Interviewer: How can a nanobody grip a site where greasy prolines and other nonpolar side chains lie among acids, amides and exposed backbone? The target is a DUF2487 family protein from Bacillaceae.

Target sequence: MCGLFYASTLDLAVAYPSRMRNKDFSLNCKLICIYFTYYVLQWKKKSRGKIMKYQSVDTELFSKSKEYIDTIVIPLNPVDFDDTFSQTVSSYEFMTLLTHELEKELKGRLFLALPLPYIKNSKTEEKLNLLSVWVDYYRGQGFKYIQFLTTDSKWTSLDESGHVLWIPAIPIEKMPLDAIKTVISDQMKQLVDILTESWNK

Starting nanobody: QVQLVESGGGLVQAGGSLRLSCTASGRTSRLYMMAWFRQAPGKEREFLATVMTNNDKAYYMDSVKGRFTISRDKGKNTVYLQMDSLKPEDTAVYYCTAADVETQSFAYWGQGTQVTVSS

Folding the sequences together gives this model.
Amino acid sequence: MCGLFYASTLDLAVAYPSRMRNKDFSLNCKLICIYFTYYVLQWKKKSRGKIMKYQSVDTELFSKSKEYIDTIVIPLNPVDFDDTFSQTVSSYEFMTLLTHELEKELKGRLFLALPLPYIKNSKTEEKLNLLSVWVDYYRGQGFKYIQFLTTDSKWTSLDESGHVLWIPAIPIEKMPLDAIKTVISDQMKQLVDILTESWNK
Amino acid sequence: QVQLVESGGGLVQAGGSLRLSCTASGRTSRLYMMAWFRQAPGKEREFLATVMTNNDKAYYMDSVKGRFTISRDKGKNTVYLQMDSLKPEDTAVYYCTAADVETQSFAYWGQGTQVTVSS
């Protein structure tokens, strides 16, 4: 029985029609029940944050919800102490702001993983092997959708697996916080659209 | 490398309009963001507006929203700043800047163009 029952006792019925059906024209009872379950899980964790992430307070809820949490998002953080030190630090700061906004916006199905550092100037083979090792591990843990986020555009030509999304870093050092938030909010909406479209394929 | 050249500055009366241009040359295919800043005498350089080169979406500081419009000519790697309803406090040197996918910072700056708004 899908989630049509409960207007008077759950906020889900008020929010459900506008959130769950905007991109999927073939909704059926099974999909409605899956989205209803995800929405209830997100509602229950409201007092603890917006999204499941790598924290001790989320471990029990994740374990109970594992069959519905099929997507993992992993920030890729380049490390360099030489010619691009300032750039890699700035990219880390941008990624931190972006994933913090992701915590506020995206709900259900998603786990925000521990960032994965990599040596920026390592060989292509080493980078691809690192990616492959973690893809295999996360797939073995039951994640169906594995998405790495990077600010480094070189990953788009290296990654033939389709697991890496490139998001250009906003030069945050020179912009006021209000302008930065506006740009990041739009980038986040685009990221959410990309992630939700892959769920419908 | 990328070079940026601004033009279109000058003297204008309050309430008037100016259109600034900034043309990028060199390795321009990798630019993903272009912006306008300004610096009034004795003040720090301030961000005004930016445009993303992939979809031409524009973002503005509240102080100039509705008066200034940033736009881009894709074929010429040129960004514009249309400035309307100019005020004496808009008097400043206006700078064009760009970010590319390698630097991911505003690493390229024009030399600036003076805008003077008389009362």

Designer: It has to cover the nonpolar patches while giving polar groups partners to replace water. All structures and binding effects here are computed, not measured. Numbering runs sequentially along each chain, without an antibody scheme.

Interviewer: Take the nanobody with tyrosine in place of Lys57 and threonine in place of Tyr59 in CDR2, plus tryptophan in place of Glu102 in CDR3.

Designer: That is predicted to be deleterious. Lys57 forms a salt bridge with the target's helical Asp186, whereas tyrosine merely rests against Asp186 and Gln190. Thr59 and Trp102 retain their predecessors' contacts, so the lost charge pairing may contribute.

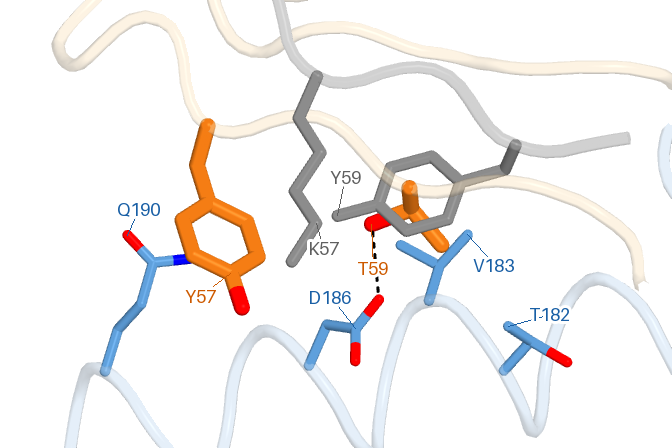
Threonine in place of Tyr59 and tyrosine in place of Lys57, with old side chains gray, new ones orange, and target Thr182, Val183, Asp186 and Gln190 blue. Only one of the repeated predictions is pictured each time, with dashes for its possible hydrogen bonds; the description keeps to bonds found in a majority of the models.

Interviewer: What about phenylalanine in place of Tyr59 and leucine in place of Gln104, in CDR3?

Designer: The pair is predicted to be very damaging, with no reliable binding arrangement. Tyr59 hydrogen-bonds to the target's Asp186, and Gln104 to the backbone of its Thr151 and Ala169. Neither replacement side chain can do that.

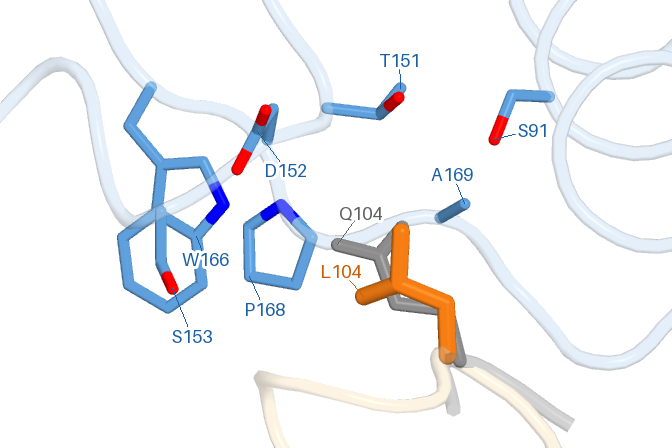
Leucine in place of Gln104, near target Thr151 and Ala169.

Interviewer: And phenylalanine in place of Tyr59 with valine in place of Tyr32, in CDR1?

Designer: It comes out behind in the prediction. Phe59 still covers the target's Thr182, Val183 and Asp186, and Val32 still touches its Pro168. But their hydrogen bonds to Asp186 and the Ala169 backbone disappear, suggesting that packing alone is insufficient here.

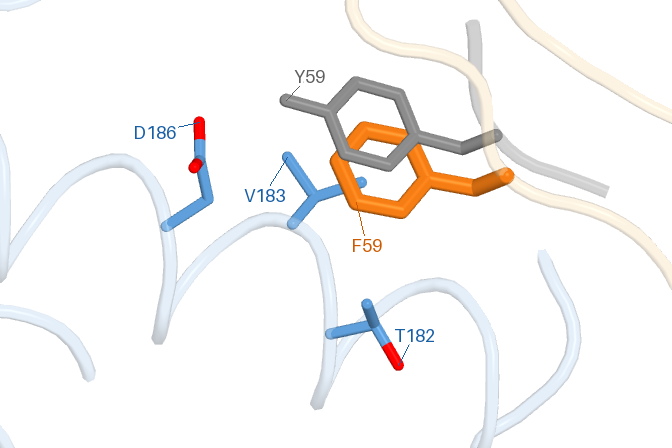
Phenylalanine in place of Tyr59, beside target Thr182, Val183 and Asp186.

Interviewer: Phenylalanine in place of Tyr32, tyrosine in place of Glu102, and asparagine in place of Phe106, in CDR3?

Designer: These are predicted to be severely harmful, leaving the docking uncertain. Phe106 lies against the target's Pro171, Lys174 and Met175, and asparagine offers much less nonpolar surface. Position 32 also loses its hydroxyl.

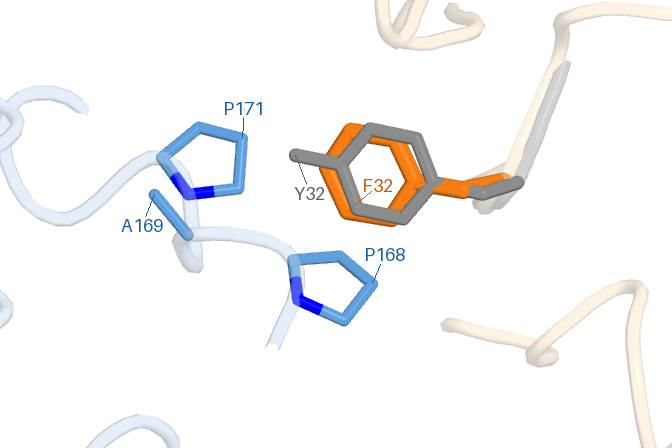
Phenylalanine in place of Tyr32, overlaid on the earlier pose near target Pro168 and Ala169.

Interviewer: Suppose valine in place of Tyr32 accompanies leucine in place of Glu102.

Designer: The prediction puts that far behind, without a credible complex. Glu102 bonds to the target's Gln87 through its own backbone, which leucine retains, so the contacts don't explain why this fares worse than the earlier Val32 design.

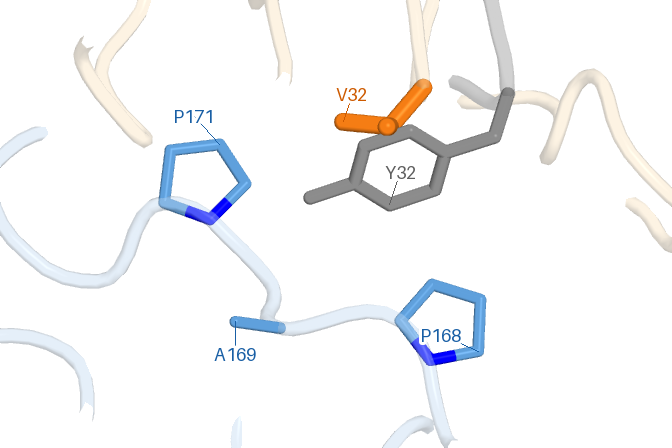
Valine in place of Tyr32, near target Pro168 and Ala169.

Interviewer: Glutamine in place of Tyr32, with tyrosine in place of Phe106?

Designer: That is predicted to be strongly deleterious, and the placement is unresolved. Glutamine removes the ring against the target's Pro168, while tyrosine adds a hydroxyl to a largely nonpolar contact. Either could matter.

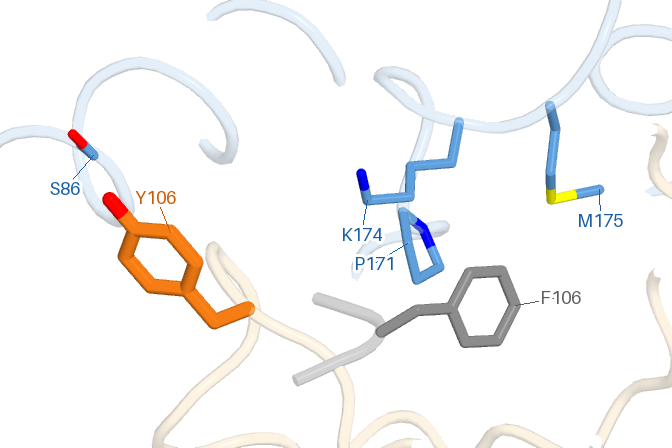
Tyrosine in place of Phe106, overlaid on the earlier pose near target Pro171, Lys174 and Met175.

Interviewer: How about glutamate in place of Tyr32 and valine in place of Tyr59?

Designer: They come out far behind in the prediction, with no dependable fit. Two rings that cover target surface give way to a charge and a short side chain that cannot hydrogen-bond.

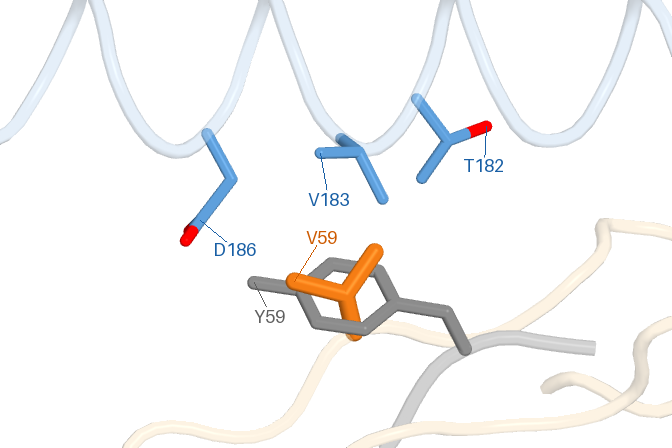
Valine in place of Tyr59, beside target Thr182, Val183 and Asp186.

Interviewer: Arginine in place of Lys57, and arginine in place of Ala99, in CDR3?

Designer: This is predicted to be highly damaging, and no convincing complex emerges. Position 57 stays positive, but Ala99 only grazes the target's Pro171, where a long, charged side chain may not fit.

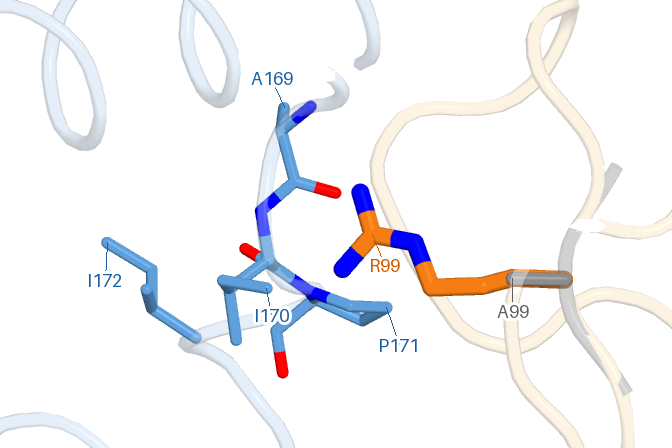
Arginine in place of Ala99, overlaid on the earlier pose near target Ile170 and Pro171.

Interviewer: Consider asparagine in place of Met33, in CDR1, lysine in place of Tyr59 and serine in place of Ala99.

Designer: Together they are predicted to be very harmful, with the docking in doubt. Met33 sits against the target's Ile170 and Pro171, a greasy patch that asparagine and serine probably suit poorly. Position 59 loses its ring too.

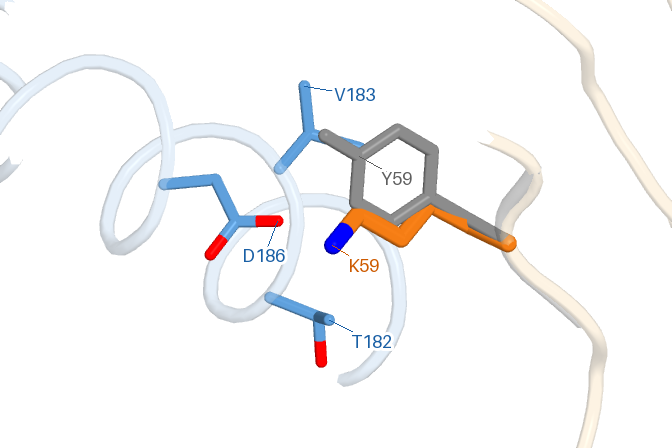
Lysine in place of Tyr59, overlaid on the earlier pose beside target Thr182, Val183 and Asp186.

Interviewer: Phenylalanine in place of Met52, in CDR2, arginine in place of Ala99 and aspartate in place of Glu102?

Designer: The design falls far behind in the prediction, lacking a trustworthy pose. Met52 has no consistent contact to lose. Arg99 recurs, which fits crowding at the target's Pro171 without proving it.

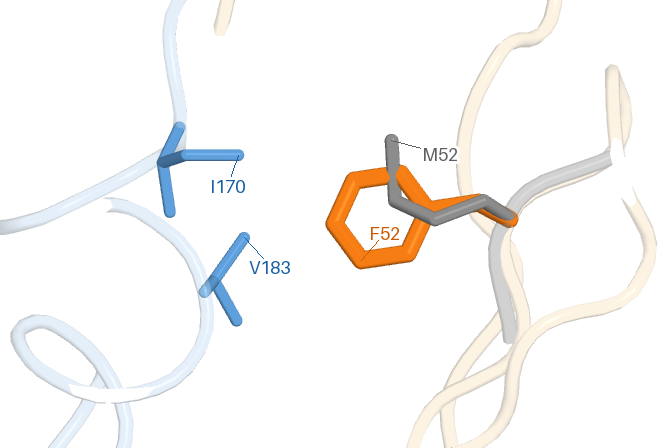
Phenylalanine in place of Met52, overlaid on the earlier pose near target Ile170 and Val183.

Interviewer: Leucine in place of Tyr59, with tyrosine in place of Val101 and glycine in place of Ser105, both in CDR3?

Designer: Those are predicted to be heavily damaging, and the orientation is unclear. Val101 rests on the target's Trp166, where tyrosine may be too bulky. Glycine could loosen the loop, and leucine lacks a polar group.

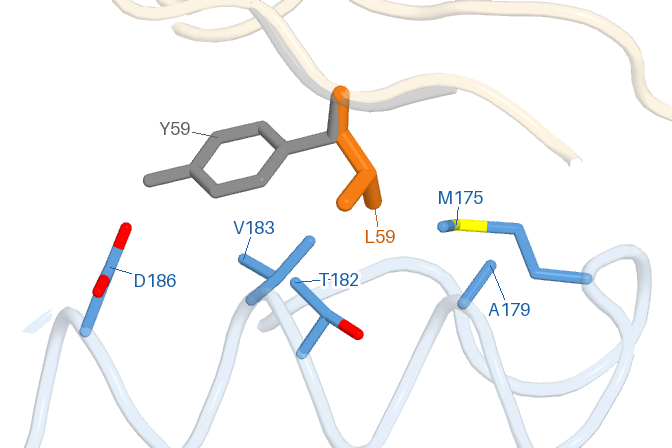
Leucine in place of Tyr59, overlaid on the earlier pose beside target Thr182, Val183 and Asp186.

Interviewer: Isoleucine in place of Tyr32, glutamine in place of Glu102 and tyrosine in place of Gln104?

Designer: That is predicted to be harmful, again without a reliable arrangement. Isoleucine cannot hydrogen-bond through its side chain, and tyrosine may fit poorly where the Gln104 amide meets the target's backbone.

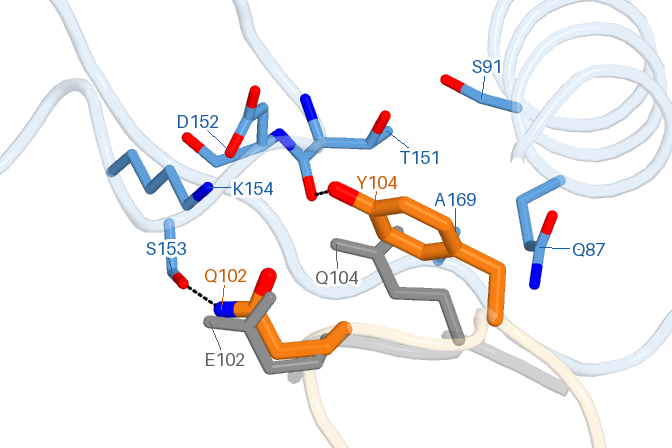
Tyrosine in place of Gln104 and glutamine in place of Glu102, near target Gln87, Thr151 and Ala169.

Interviewer: Serine in place of Tyr59, glycine in place of Ser105 and tyrosine in place of Phe106?

Designer: The prediction leaves it well behind, with no settled fit. Serine keeps a hydroxyl but covers little of the target's helix. The other mutations alter the loop beside its Pro171, so blame is hard to assign.

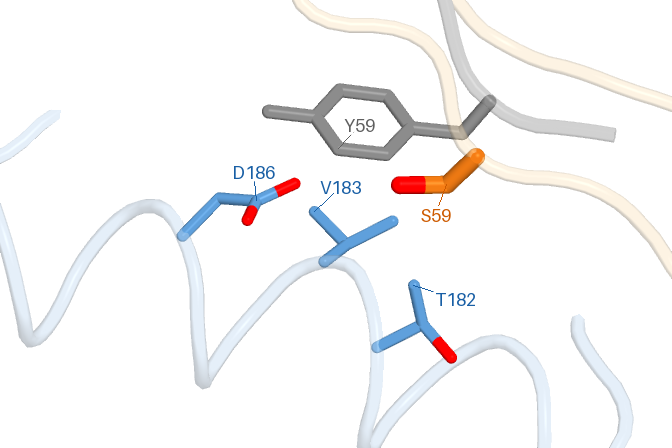
Serine in place of Tyr59, beside target Thr182, Val183 and Asp186.

Interviewer: Proline in place of Tyr32, and glutamine in place of Thr103, in CDR3?

Designer: They are predicted to be sharply deleterious, leaving the binding mode uncertain. Proline removes the aromatic ring and may distort CDR1. Thr103 meets the target's Gln87 through its own backbone, so glutamine's effect is unclear.

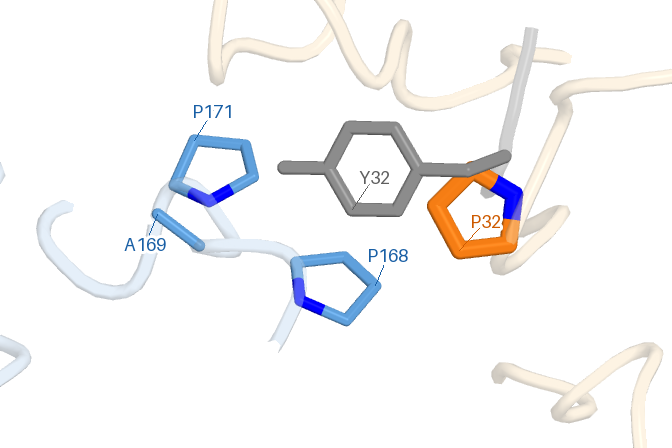
Proline in place of Tyr32, near target Pro168 and Ala169.

Interviewer: Histidine in place of Tyr59, aspartate in place of Glu102 and asparagine in place of Gln104?

Designer: This is predicted to be strongly beneficial and becomes the running best. His59 still packs against the target's Thr182 and Val183, but hydrogen-bonds to Thr182 rather than Asp186. Asn104 keeps the bond to the target's Thr151 backbone, loses that to Ala169 and gains one to Ser91. Asp102 only brushes the target's Ser153, and the loop's backbone bonds to Gln87 vanish.

Elsewhere, the nanobody's Arg30 and Asn54 gain hydrogen bonds to Ser153 and Gln190 respectively. Shorter polar side chains may let it seat better, though no mutation is isolated.

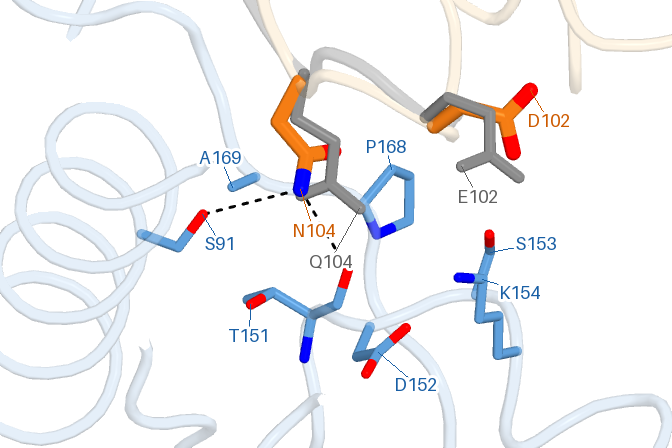
Asparagine in place of Gln104 and aspartate in place of Glu102, near target Ser91, Thr151, Ser153 and Ala169.

Interviewer: On that design, glycine in place of Arg30, in CDR1, and valine in place of Ala99?

Designer: The pair is predicted to be advantageous, and both carry forward into the running best. Glycine gives up the bond to the target's Ser153, but valine packs against Pro171, which alanine scarcely reaches. A modest nonpolar addition plausibly fills that gap. The nanobody's Met52 also shifts from Val183 to Ile170.

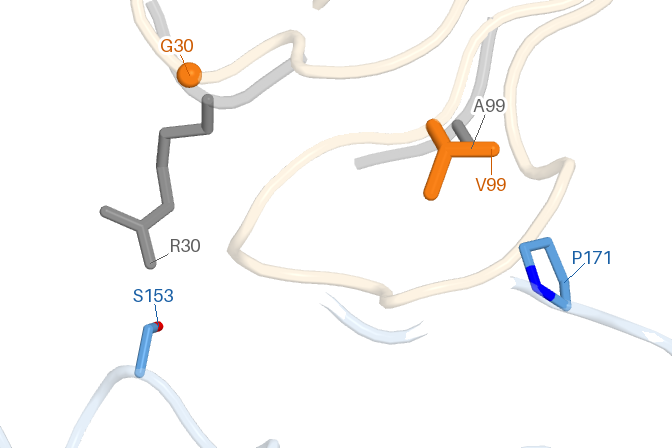
Valine in place of Ala99 and glycine in place of Arg30, near target Pro171 and Ser153.

Interviewer: Then aspartate in place of Tyr32, aspartate in place of Asn54, in CDR2, and histidine in place of Phe106?

Designer: These come out far behind the running best in the prediction, with no credible docking. Tyr32 now covers the target's Trp166, Pro168 and Ala169, a poor setting for a charge. Asp54 removes a hydrogen-bond donor near the target's Gln190, and His106 brings polarity to its Pro171.

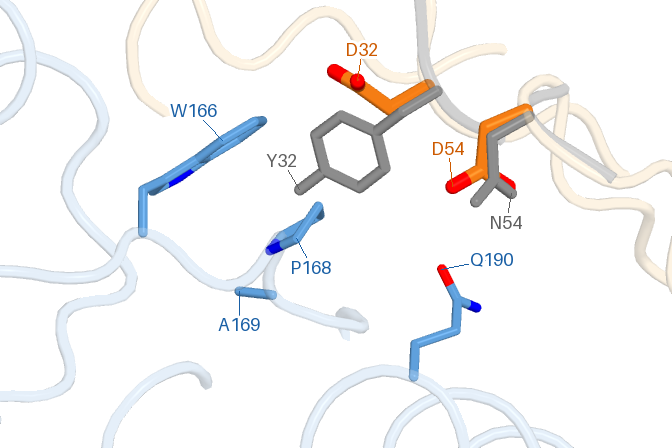
Aspartate in place of both Tyr32 and Asn54, overlaid on the earlier pose near target Trp166, Pro168, Ala169 and Gln190.

Interviewer: Which design is best overall?

Designer: The one with Gly30, His59, Val99, Asp102 and Asn104. It comes out far ahead of the start in the prediction, with a confidently modelled interface.

Final nanobody: QVQLVESGGGLVQAGGSLRLSCTASGRTSGLYMMAWFRQAPGKEREFLATVMTNNDKAHYMDSVKGRFTISRDKGKNTVYLQMDSLKPEDTAVYYCTAVDVDTNSFAYWGQGTQVTVSS

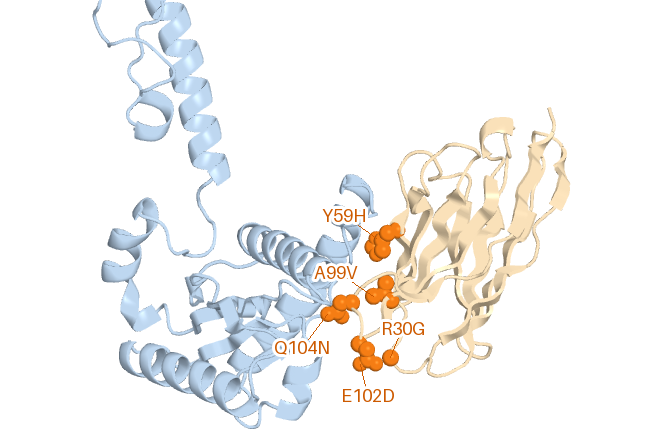
The final complex, with the target pale blue, the nanobody pale orange and the mutated side chains as orange spheres.

Interviewer: What does this target want from a binder?

Designer: The predictions favor nonpolar cover for its proline-rich loop, from the nanobody's Met33, Val99 and Phe106 and the framework's Phe37 and Phe47, with Val101 on the target's Trp166. Tyr32 supplies both a ring and a hydrogen bond. Compact polar side chains suit the other contacts: His59, Asn54 and Asn55 against the target's Thr182, Gln190 and Asp186 respectively, and Asn104 against its Thr151 backbone.

They disfavor replacing Tyr32 or Phe106, arginine at 99, and purely nonpolar side chains at 59 or 104. Because the mutations always come in combinations, each of these preferences is an inference.